Designing a minibinder for an archaeal biotin/lipoyl-binding protein

The target is a biotin/lipoyl-binding protein from Archaea: MEDIIVRIDGKEHHVKVEETPEGKIKVYAGGEVFEIDQQPGKDLPSLNFGKAGGAVEEGTIVAPLPGVVTAVNVKPGDKVGKGQVLVKIIAMKMENEILAPRDGEVKEVRAKKDANVNKGEVVVVLK

The starting binder is: SIYDIKELAEKLEKLKDMSIRTLRRLLIVLMILGNQLMAAGEISEETEKIFDEIIDKIQEIIEEKKKNQ

Backbone model:
């Protein structure tokens, strides 16, 4: 296990990194754990946001960070389960998956593939 | 190891002295931290551009080192 400290705007961010026996990289940052596949080529690691980054009114799911929408996996009328991927956003060369925070039915989809989104912009509404 | 992102951006050529192993770990760490800061709303536009510049350079150097092996 290696300790890496990154100083950003005068603030230190402490990260722990280790390699698993399977050859993956495990990263401990901000109280979260990430496991990254080191496959050759153009691999984008993924982050999962189990609840859209803002606490929202019931059923309104927002983009947790700015980025570009790479996938919209749902349509109005679809039934979704907690943890189901609704939308994917790429930012900082990393794919971010926006998950359904609960079971529900899709009322509206505002995210559009290849469109830019801002933090806090509504991407999906559940009922 | 301690890395200051402004110092890294000012001296990008020094990244070439790092092993591929170190560069990959740093790359992943920067990507994760950058995304966490963006999600928290704690990153300036200037700092975001610095992250992008370093990440792009690390990827370039890794590819160059692979070709020379």
């Amino acid at each position: 296990m290696e300790d890496i400290i990154v100083r950003i705007d005068g603030k230190e961010h402490h990260v722990k990194v280790e390699e698993t026996p399977e050859g993956k990289i495990k990263v401990y940052a901000g109280g979260e754990v990430f496991e990254i596949d080191q496959q050759p080529g153009k691999d984008l690691p993924s982050l999962n946001f189990g609840k859209a980054g803002g606490a929202v009114e019931e059923g309104t799911i927002v983009a947790p960070l700015p980025g570009v929408v790479t996938a919209v996996n749902v349509k109005p009328g679809d039934k979704v389960g907690k943890g189901q991927v609704l939308v994917k956003i790429i930012a900082m060369k990393m794919e971010n998956e926006i998950l359904a925070p609960r079971d529900g039915e899709v009322k509206e989809v505002r995210a559009k593939k290849d469109a830019n989104v801002n933090k806090g912009e509504v991407v999906v509404v559940l009922k | 190891s301690i890395y200051d992102i402004k110092e890294l951006a000012e001296k990008l050529e020094k990244l070439k002295d790092m092993s591929i192993r170190t560069l990959r770990r740093l790359l992943i760490v920067l990507m994760i931290l950058g995304n966490q800061l963006m999600a928290a709303g704690e990153i300036s536009e200037e700092t975001e551009k610095i992250f992008d510049e370093i990440i792009d350079k690390i990827q370039e150097i890794i590819e160059e080192k692979k070709k020379n092996q």

All structures and outcomes here are predictions drawn from a modelled interface, not measurements.

Round 1. The binder mutations L33A and F51Y rank lower than the parent sequence, here the starting design. Leu33, in helix 3, lies against target Val6, His13 and Val15, whereas alanine reaches only His13. In helix 4, Tyr51 still meets target Ile8 and Met92. Either lost packing or a hydroxyl in nonpolar surroundings could be the cost.

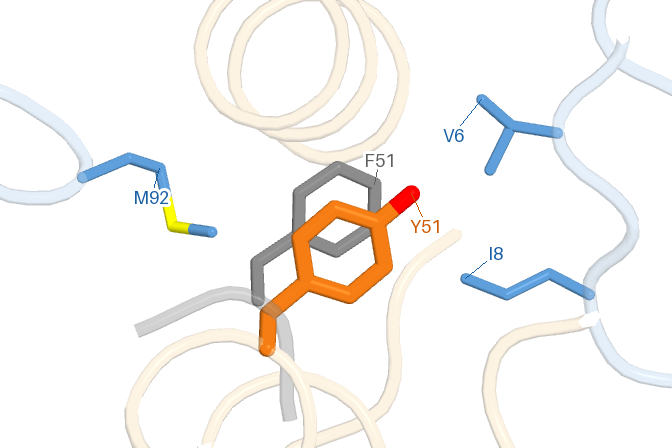
F51Y, with the old side chain gray, the new one orange, and target Val6, Ile8 and Met92 blue. The close-ups each come from a single predicted structure, whose polar contacts are dashed; the description keeps to bonds found in a majority of the models.

Round 2. I2L, M31Q and D52F are together predicted to be neutral. Leu2 adds contact with target Arg7, Gln31 hydrogen-bonds to the backbone of target Met92 and Lys93, and Phe52 settles against that methionine. The extra contacts bring no evident gain, and the parent sequence stays.

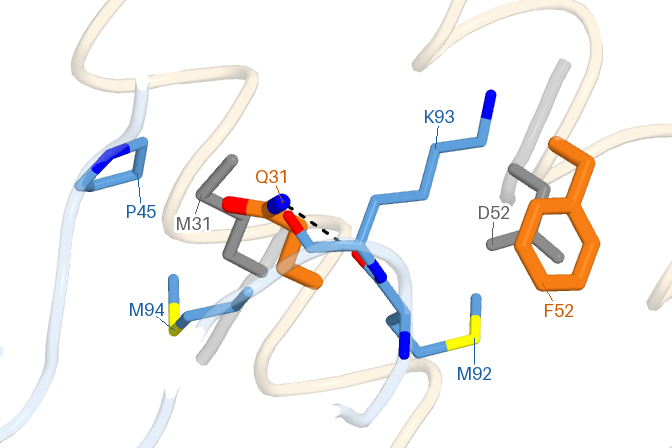
M31Q and D52F near target Met92, Lys93 and Met94.

Round 3. With I32E and I55Y, predicted affinity decreases. Ile32 sits among target Val27, Phe34 and Met94; glutamate loses the methionine and brings a charge to a hydrophobic patch, where shedding water is probably costly. Tyr55 keeps target Lys93 but loses Met92, so either mutation may contribute.

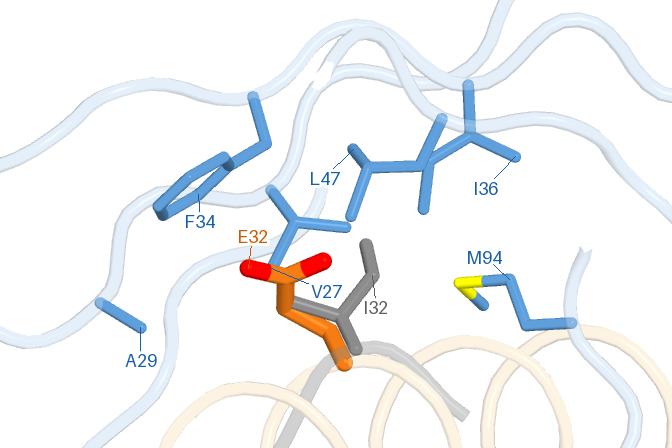
I32E among target Val27, Phe34 and Met94.

Round 4. I5V and N35V rank level with the parent sequence. Val5 preserves the backbone hydrogen bond to target Arg7. Asn35 hydrogen-bonds to target Asn96 and the Ala91 backbone, while valine instead touches target Phe49, Leu65 and Met92. Nonpolar contact appears to compensate for the lost bonds.

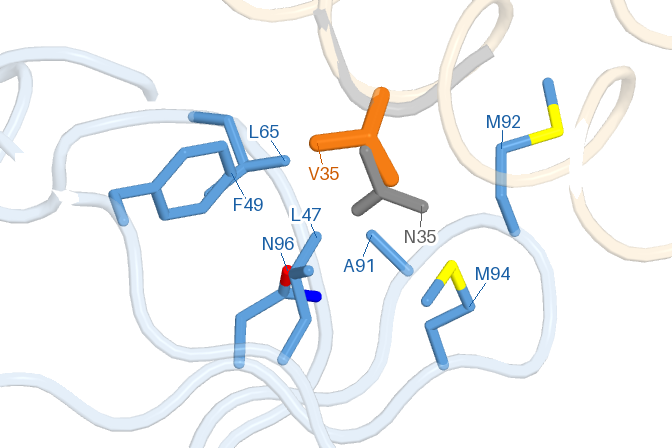
N35V with target Phe49, Leu65, Ala91, Met92 and Asn96.

Round 5. Y3F and R24L leave predicted affinity about the same. In the binder's strand, Phe3 keeps the contact with target Ile4 and the backbone bonds to target Ile5 and Arg7, suggesting that the hydroxyl is dispensable. Arg24 only grazes target Gln38, and leucine meets target Ile25 instead.

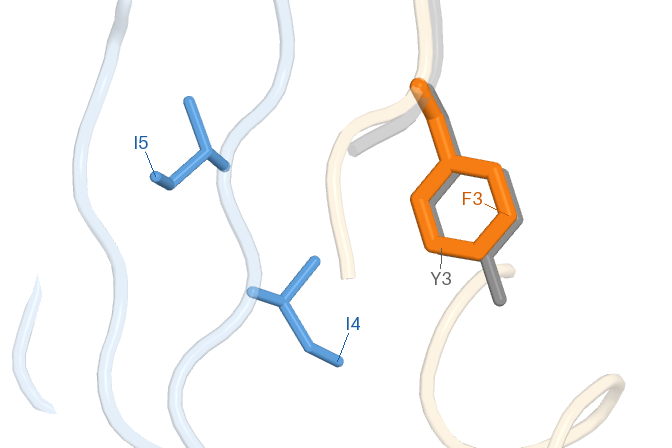
Y3F beside target Ile4 and Ile5.

Round 6. Y3W, I28V and V29E come out far behind in the prediction. The original side chains cover target Ile4, Val15, Ile25 and Ile36, but the mutant cannot be placed reliably, so its contacts are unknown. Burying a charge at position 29 or crowding the strand with tryptophan are only possible explanations.

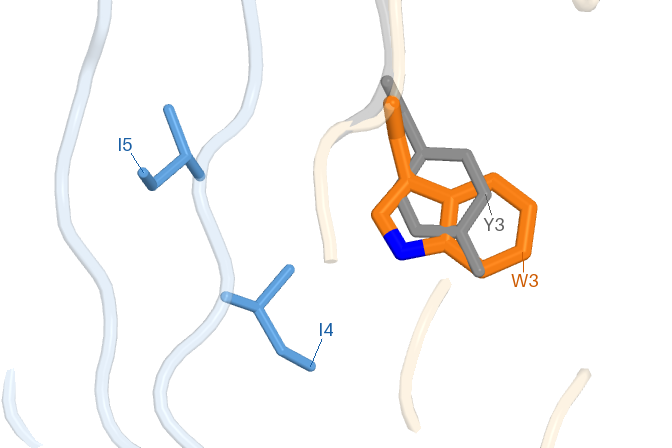
Y3W with target Ile4 and Ile5.

Round 7. The pair L33K and F51I is predicted to be neutral. Lys33 loses target Val6 but retains His13 and Val15, probably through its long aliphatic stem, and Ile51 still touches target Ile8 and Met92. Losing Val6 alone is therefore unlikely to explain round 1.

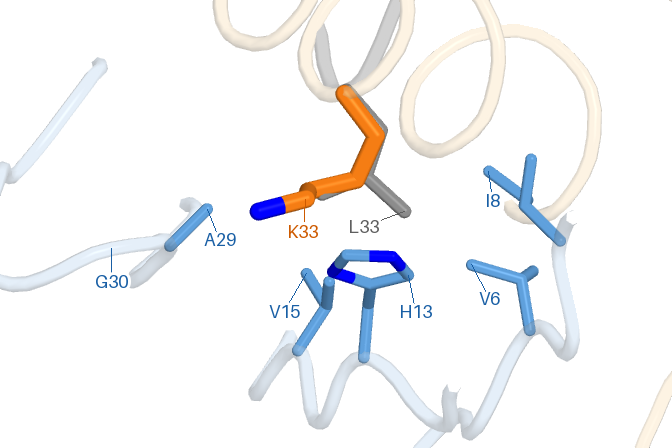
L33K near target Val6, His13 and Val15.

Round 8. R21V, Q36K and F51Y rank lower. Val21 loses a marginal contact with target Glu2. Lys36 trades a hydrogen bond to the target Ala29 backbone for a salt bridge with target Glu32 and contact with Phe34. Tyr51 keeps its neighbours, but its presence in round 1 as well casts suspicion on the hydroxyl.

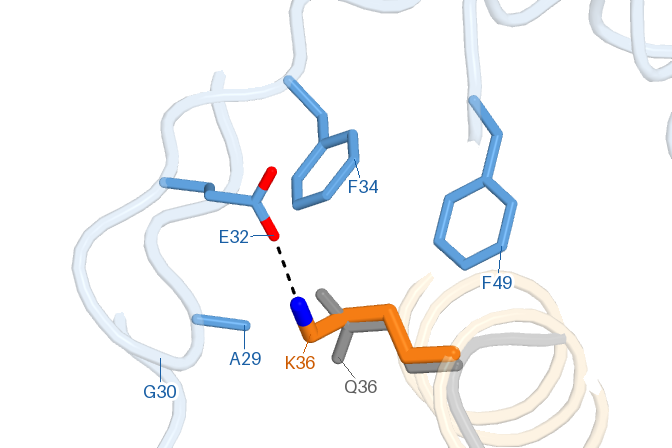
Q36K with target Ala29, Glu32 and Phe34.

Round 9. L37Y, A39P and Q59N are jointly predicted to be deleterious. Position 37 switches from target Ile8 to His13, position 39 leaves target Phe49 for Leu65, Pro66 and Lys119, and Asn59 has no stable partner. Proline lacks an amide hydrogen and may distort helix 3, which would fit the loss of binder Gln36's hydrogen bond.

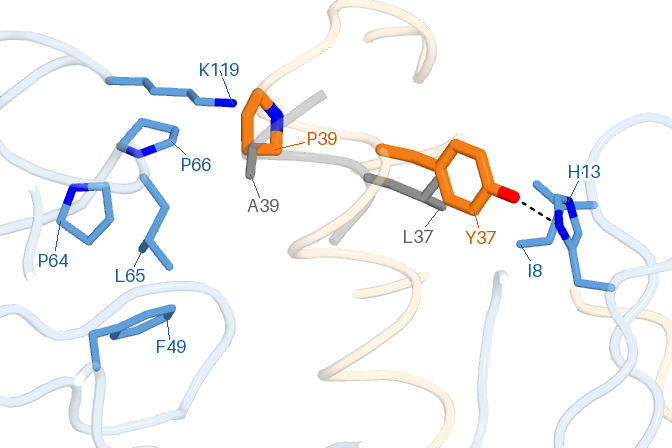
A39P and L37Y with target Ile8, His13, Phe49 and Leu65.

Round 10. With V29Q and Q59D, the design falls behind in the prediction. Gln29 keeps target Ile4 and Val15, adds Val17 and bonds to the Val15 backbone, while Asp59 makes no lasting contact. Elsewhere, binder Ile28, Leu37 and Thr47 lose interactions, so fitting an amide into this nonpolar patch may shift the binder.

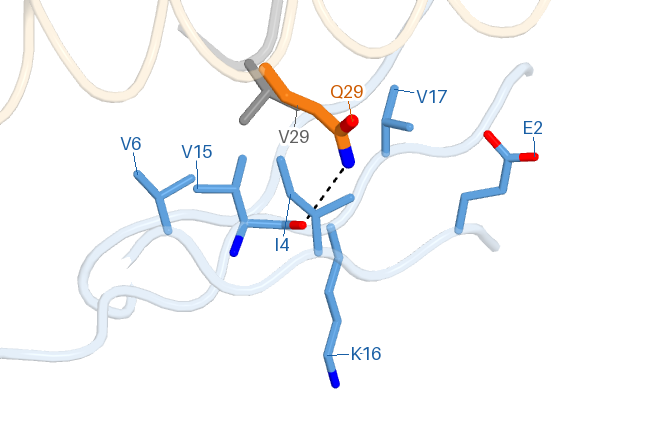
V29Q among target Ile4, Val15 and Val17.

Round 11. S1V, I32M and A39L decrease predicted affinity. Val1 loses the backbone bond to target Asp3, Met32 gives up target Met94 while gaining Val15 and Ala29, and Leu39 moves from target Phe49 to Pro64. A frayed strand or a displaced helix could account for the result.

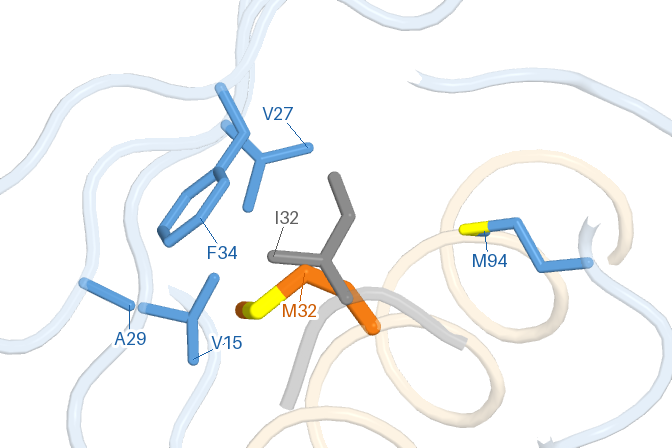
I32M with target Val15, Val27, Ala29, Phe34 and Met94.

Round 12. R24L with I28E ranks lower. Leu24 finds no stable partner, and Glu28 takes isoleucine's place against target Ile25 and Ile36. Since R24L is part of a neutral pair in round 5, the carboxylate on hydrophobic surface is the likelier cause.

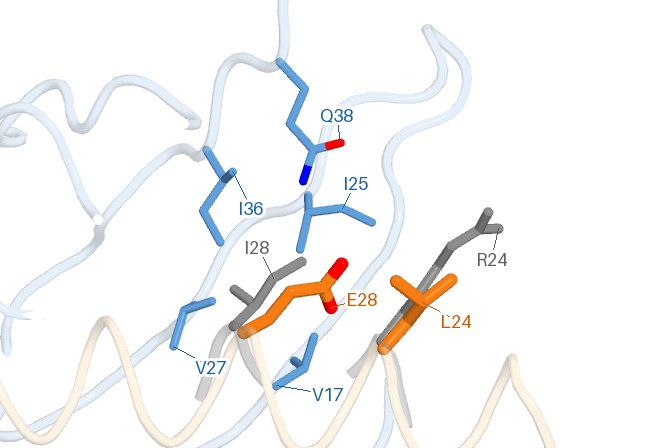
I28E and R24L near target Ile25, Ile36 and Gln38.

Round 13. With N35I, M38L and E48H, predicted affinity increases. Ile35 gives up asparagine's hydrogen bonds and nestles among target Leu47, Leu65, Ala91 and Met92. Leu38 keeps target Leu65, Pro66 and Met92 but loses Ala91, and His48 rests on Met92, which glutamate only brushes. Better coverage of this nonpolar region plausibly helps, though no mutation is isolated. All three enter the parent sequence.

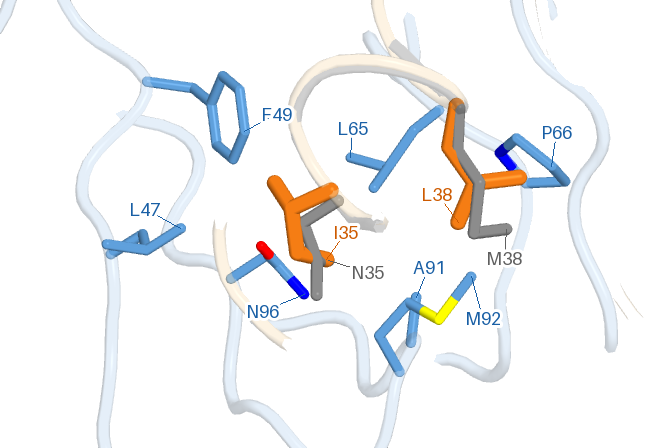
N35I and M38L with target Leu47, Leu65, Pro66, Ala91 and Met92.

Round 14. D4S, R21Y and I35Y come out behind the new parent sequence in the prediction. Ser4 largely loses target Arg7, and Tyr21 stays peripheral. Tyr35 gains target Phe34, Phe49 and Met94 but leaves Ala91 and Met92, so the ring may be too large to sit where isoleucine does.

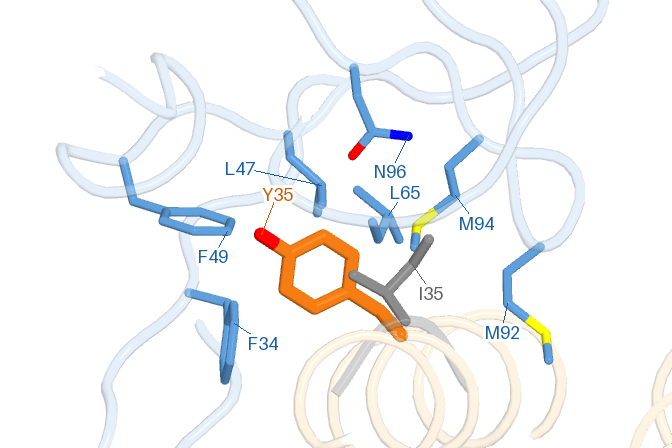
I35Y among target Phe34, Leu47, Phe49, Leu65 and Met94.

Round 15. A39M and I55L rank higher. Met39 keeps alanine's backbone hydrogen bond to target Lys119 and extends onto target Phe49 and Leu65. Leu55 reaches target Met92 as well as Lys93, where the parent's isoleucine meets only the lysine. Both probably bury more nonpolar surface, and both are carried forward.

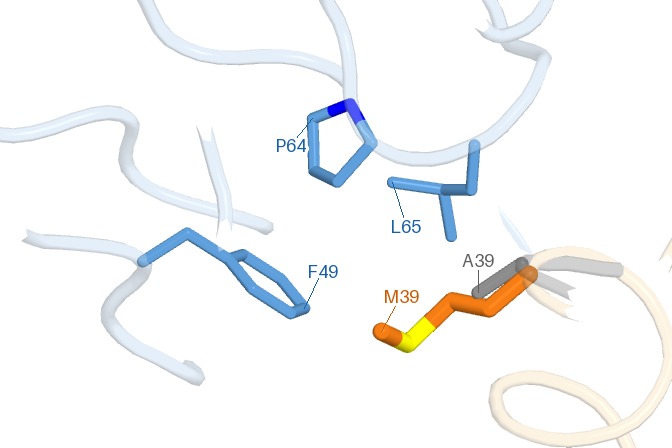
A39M beside target Phe49, Pro64 and Leu65.

Round 16. I2M, K6R and L37A are predicted to be neutral against this updated parent sequence. Met2 adds target Arg7 and Glu12 to its Ile5 contact, Arg6 remains at the fringe, and Ala37 loses target Ile8. These changes may be unimportant or may cancel.

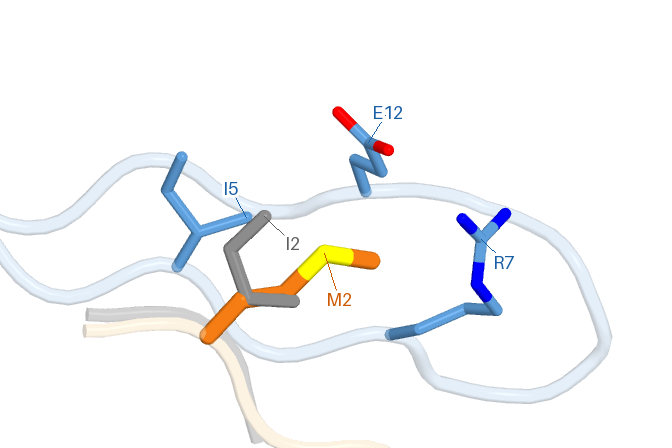
I2M with target Ile5, Arg7 and Glu12.

Round 17. After D4K, I28Y and D52W, predicted affinity is essentially unchanged. Lys4 replaces a salt bridge to target Arg7 with a like-charge pairing. Tyr28 keeps target Ile25 and Ile36 and adds Pro45, while Trp52 gains target Lys93. The added packing may offset the repulsion.

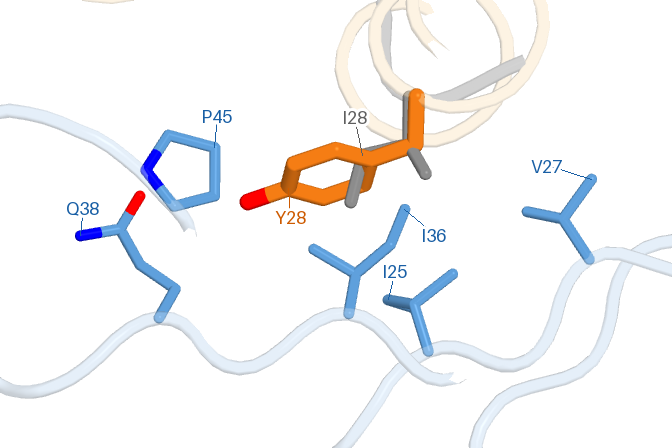
I28Y near target Ile25, Ile36 and Pro45.

Round 18. I2T and I43M tie with the parent sequence in the prediction. Threonine, beta-branched like isoleucine, suits a strand and still touches target Ile5. Met43, in a binder loop, makes fuller contact with target Met92 without apparent benefit.

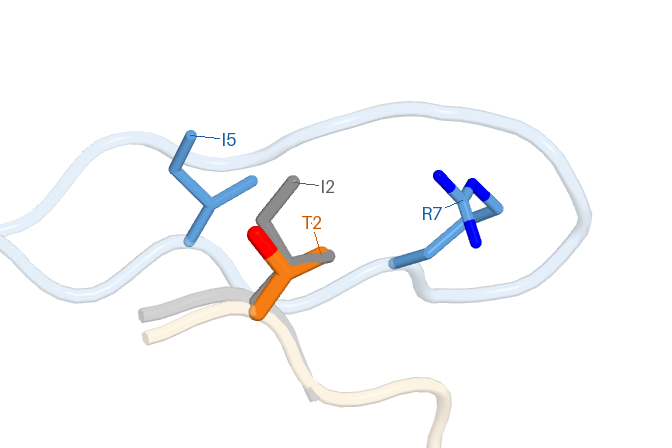
I2T beside target Ile5 and Arg7.

Round 19. I32V and D52M rank about the same as the parent sequence. Val32 keeps target Val27 and Phe34 but exchanges Leu47 and Met94 for Ile36, and Met52 gains target Met92 and Lys93. A smaller branched side chain seems tolerable at position 32, at least in this pairing.

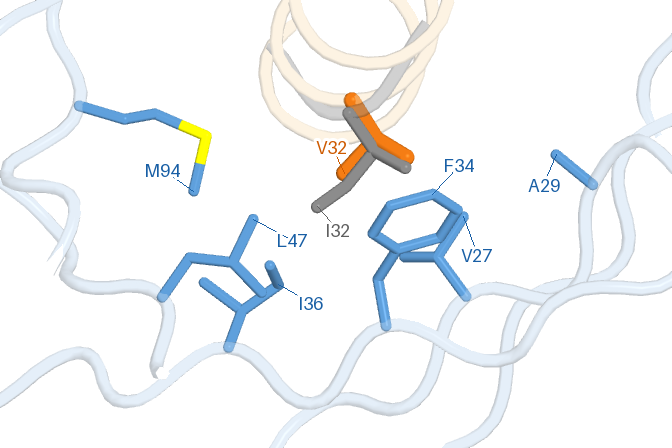
I32V among target Val27, Phe34, Ile36, Leu47 and Met94.

The best design comes from round 15, carries N35I, M38L, A39M, E48H and I55L, and ranks higher than the start, with a confidently modelled interface: SIYDIKELAEKLEKLKDMSIRTLRRLLIVLMILGIQLLMAGEISEETHKIFDEILDKIQEIIEEKKKNQ

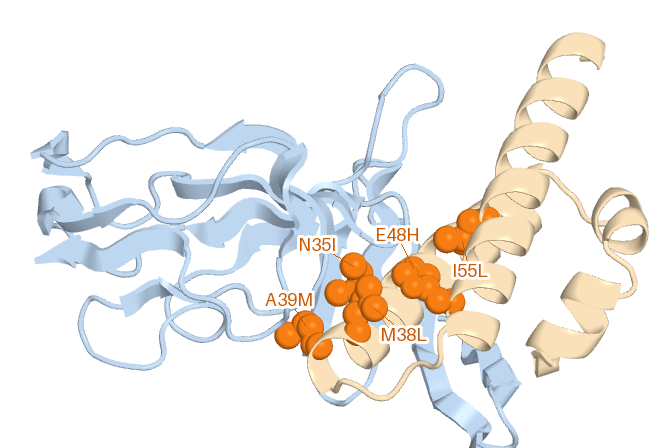
The final complex, with the target pale blue, the binder pale orange and side chains that differ from the start as orange spheres.

The predictions favor a binder that pairs a short strand with the target backbone at Asp3, Ile5 and Arg7 and lays a hydrophobic helix across the target's strands. Because the pairing uses backbone atoms, there is some freedom in the side chains, especially at binder position 2.

Along helix 3, they favor uncharged, hydrophobic residues at 28 and 29, isoleucine or valine at 32, a side chain at 33 long enough to reach target Val15, and glutamine at 36 to bond to the target backbone. The predicted gains come with binder Ile35, Leu38 and Met39 covering the region around target Phe49, Leu65 and Met92, while binder His48 and Leu55 join Phe51 against that same methionine.

The predictions argue against glutamate at binder positions 28, 29 and 32, and less clearly against glutamine at 29, tyrosine at 35 or 51 and proline at 39. Shape seems to matter alongside hydrophobicity, since methionine at 39 belongs to a higher-ranked design and leucine to a lower-ranked one. All these preferences are inferred from mutations made in combination.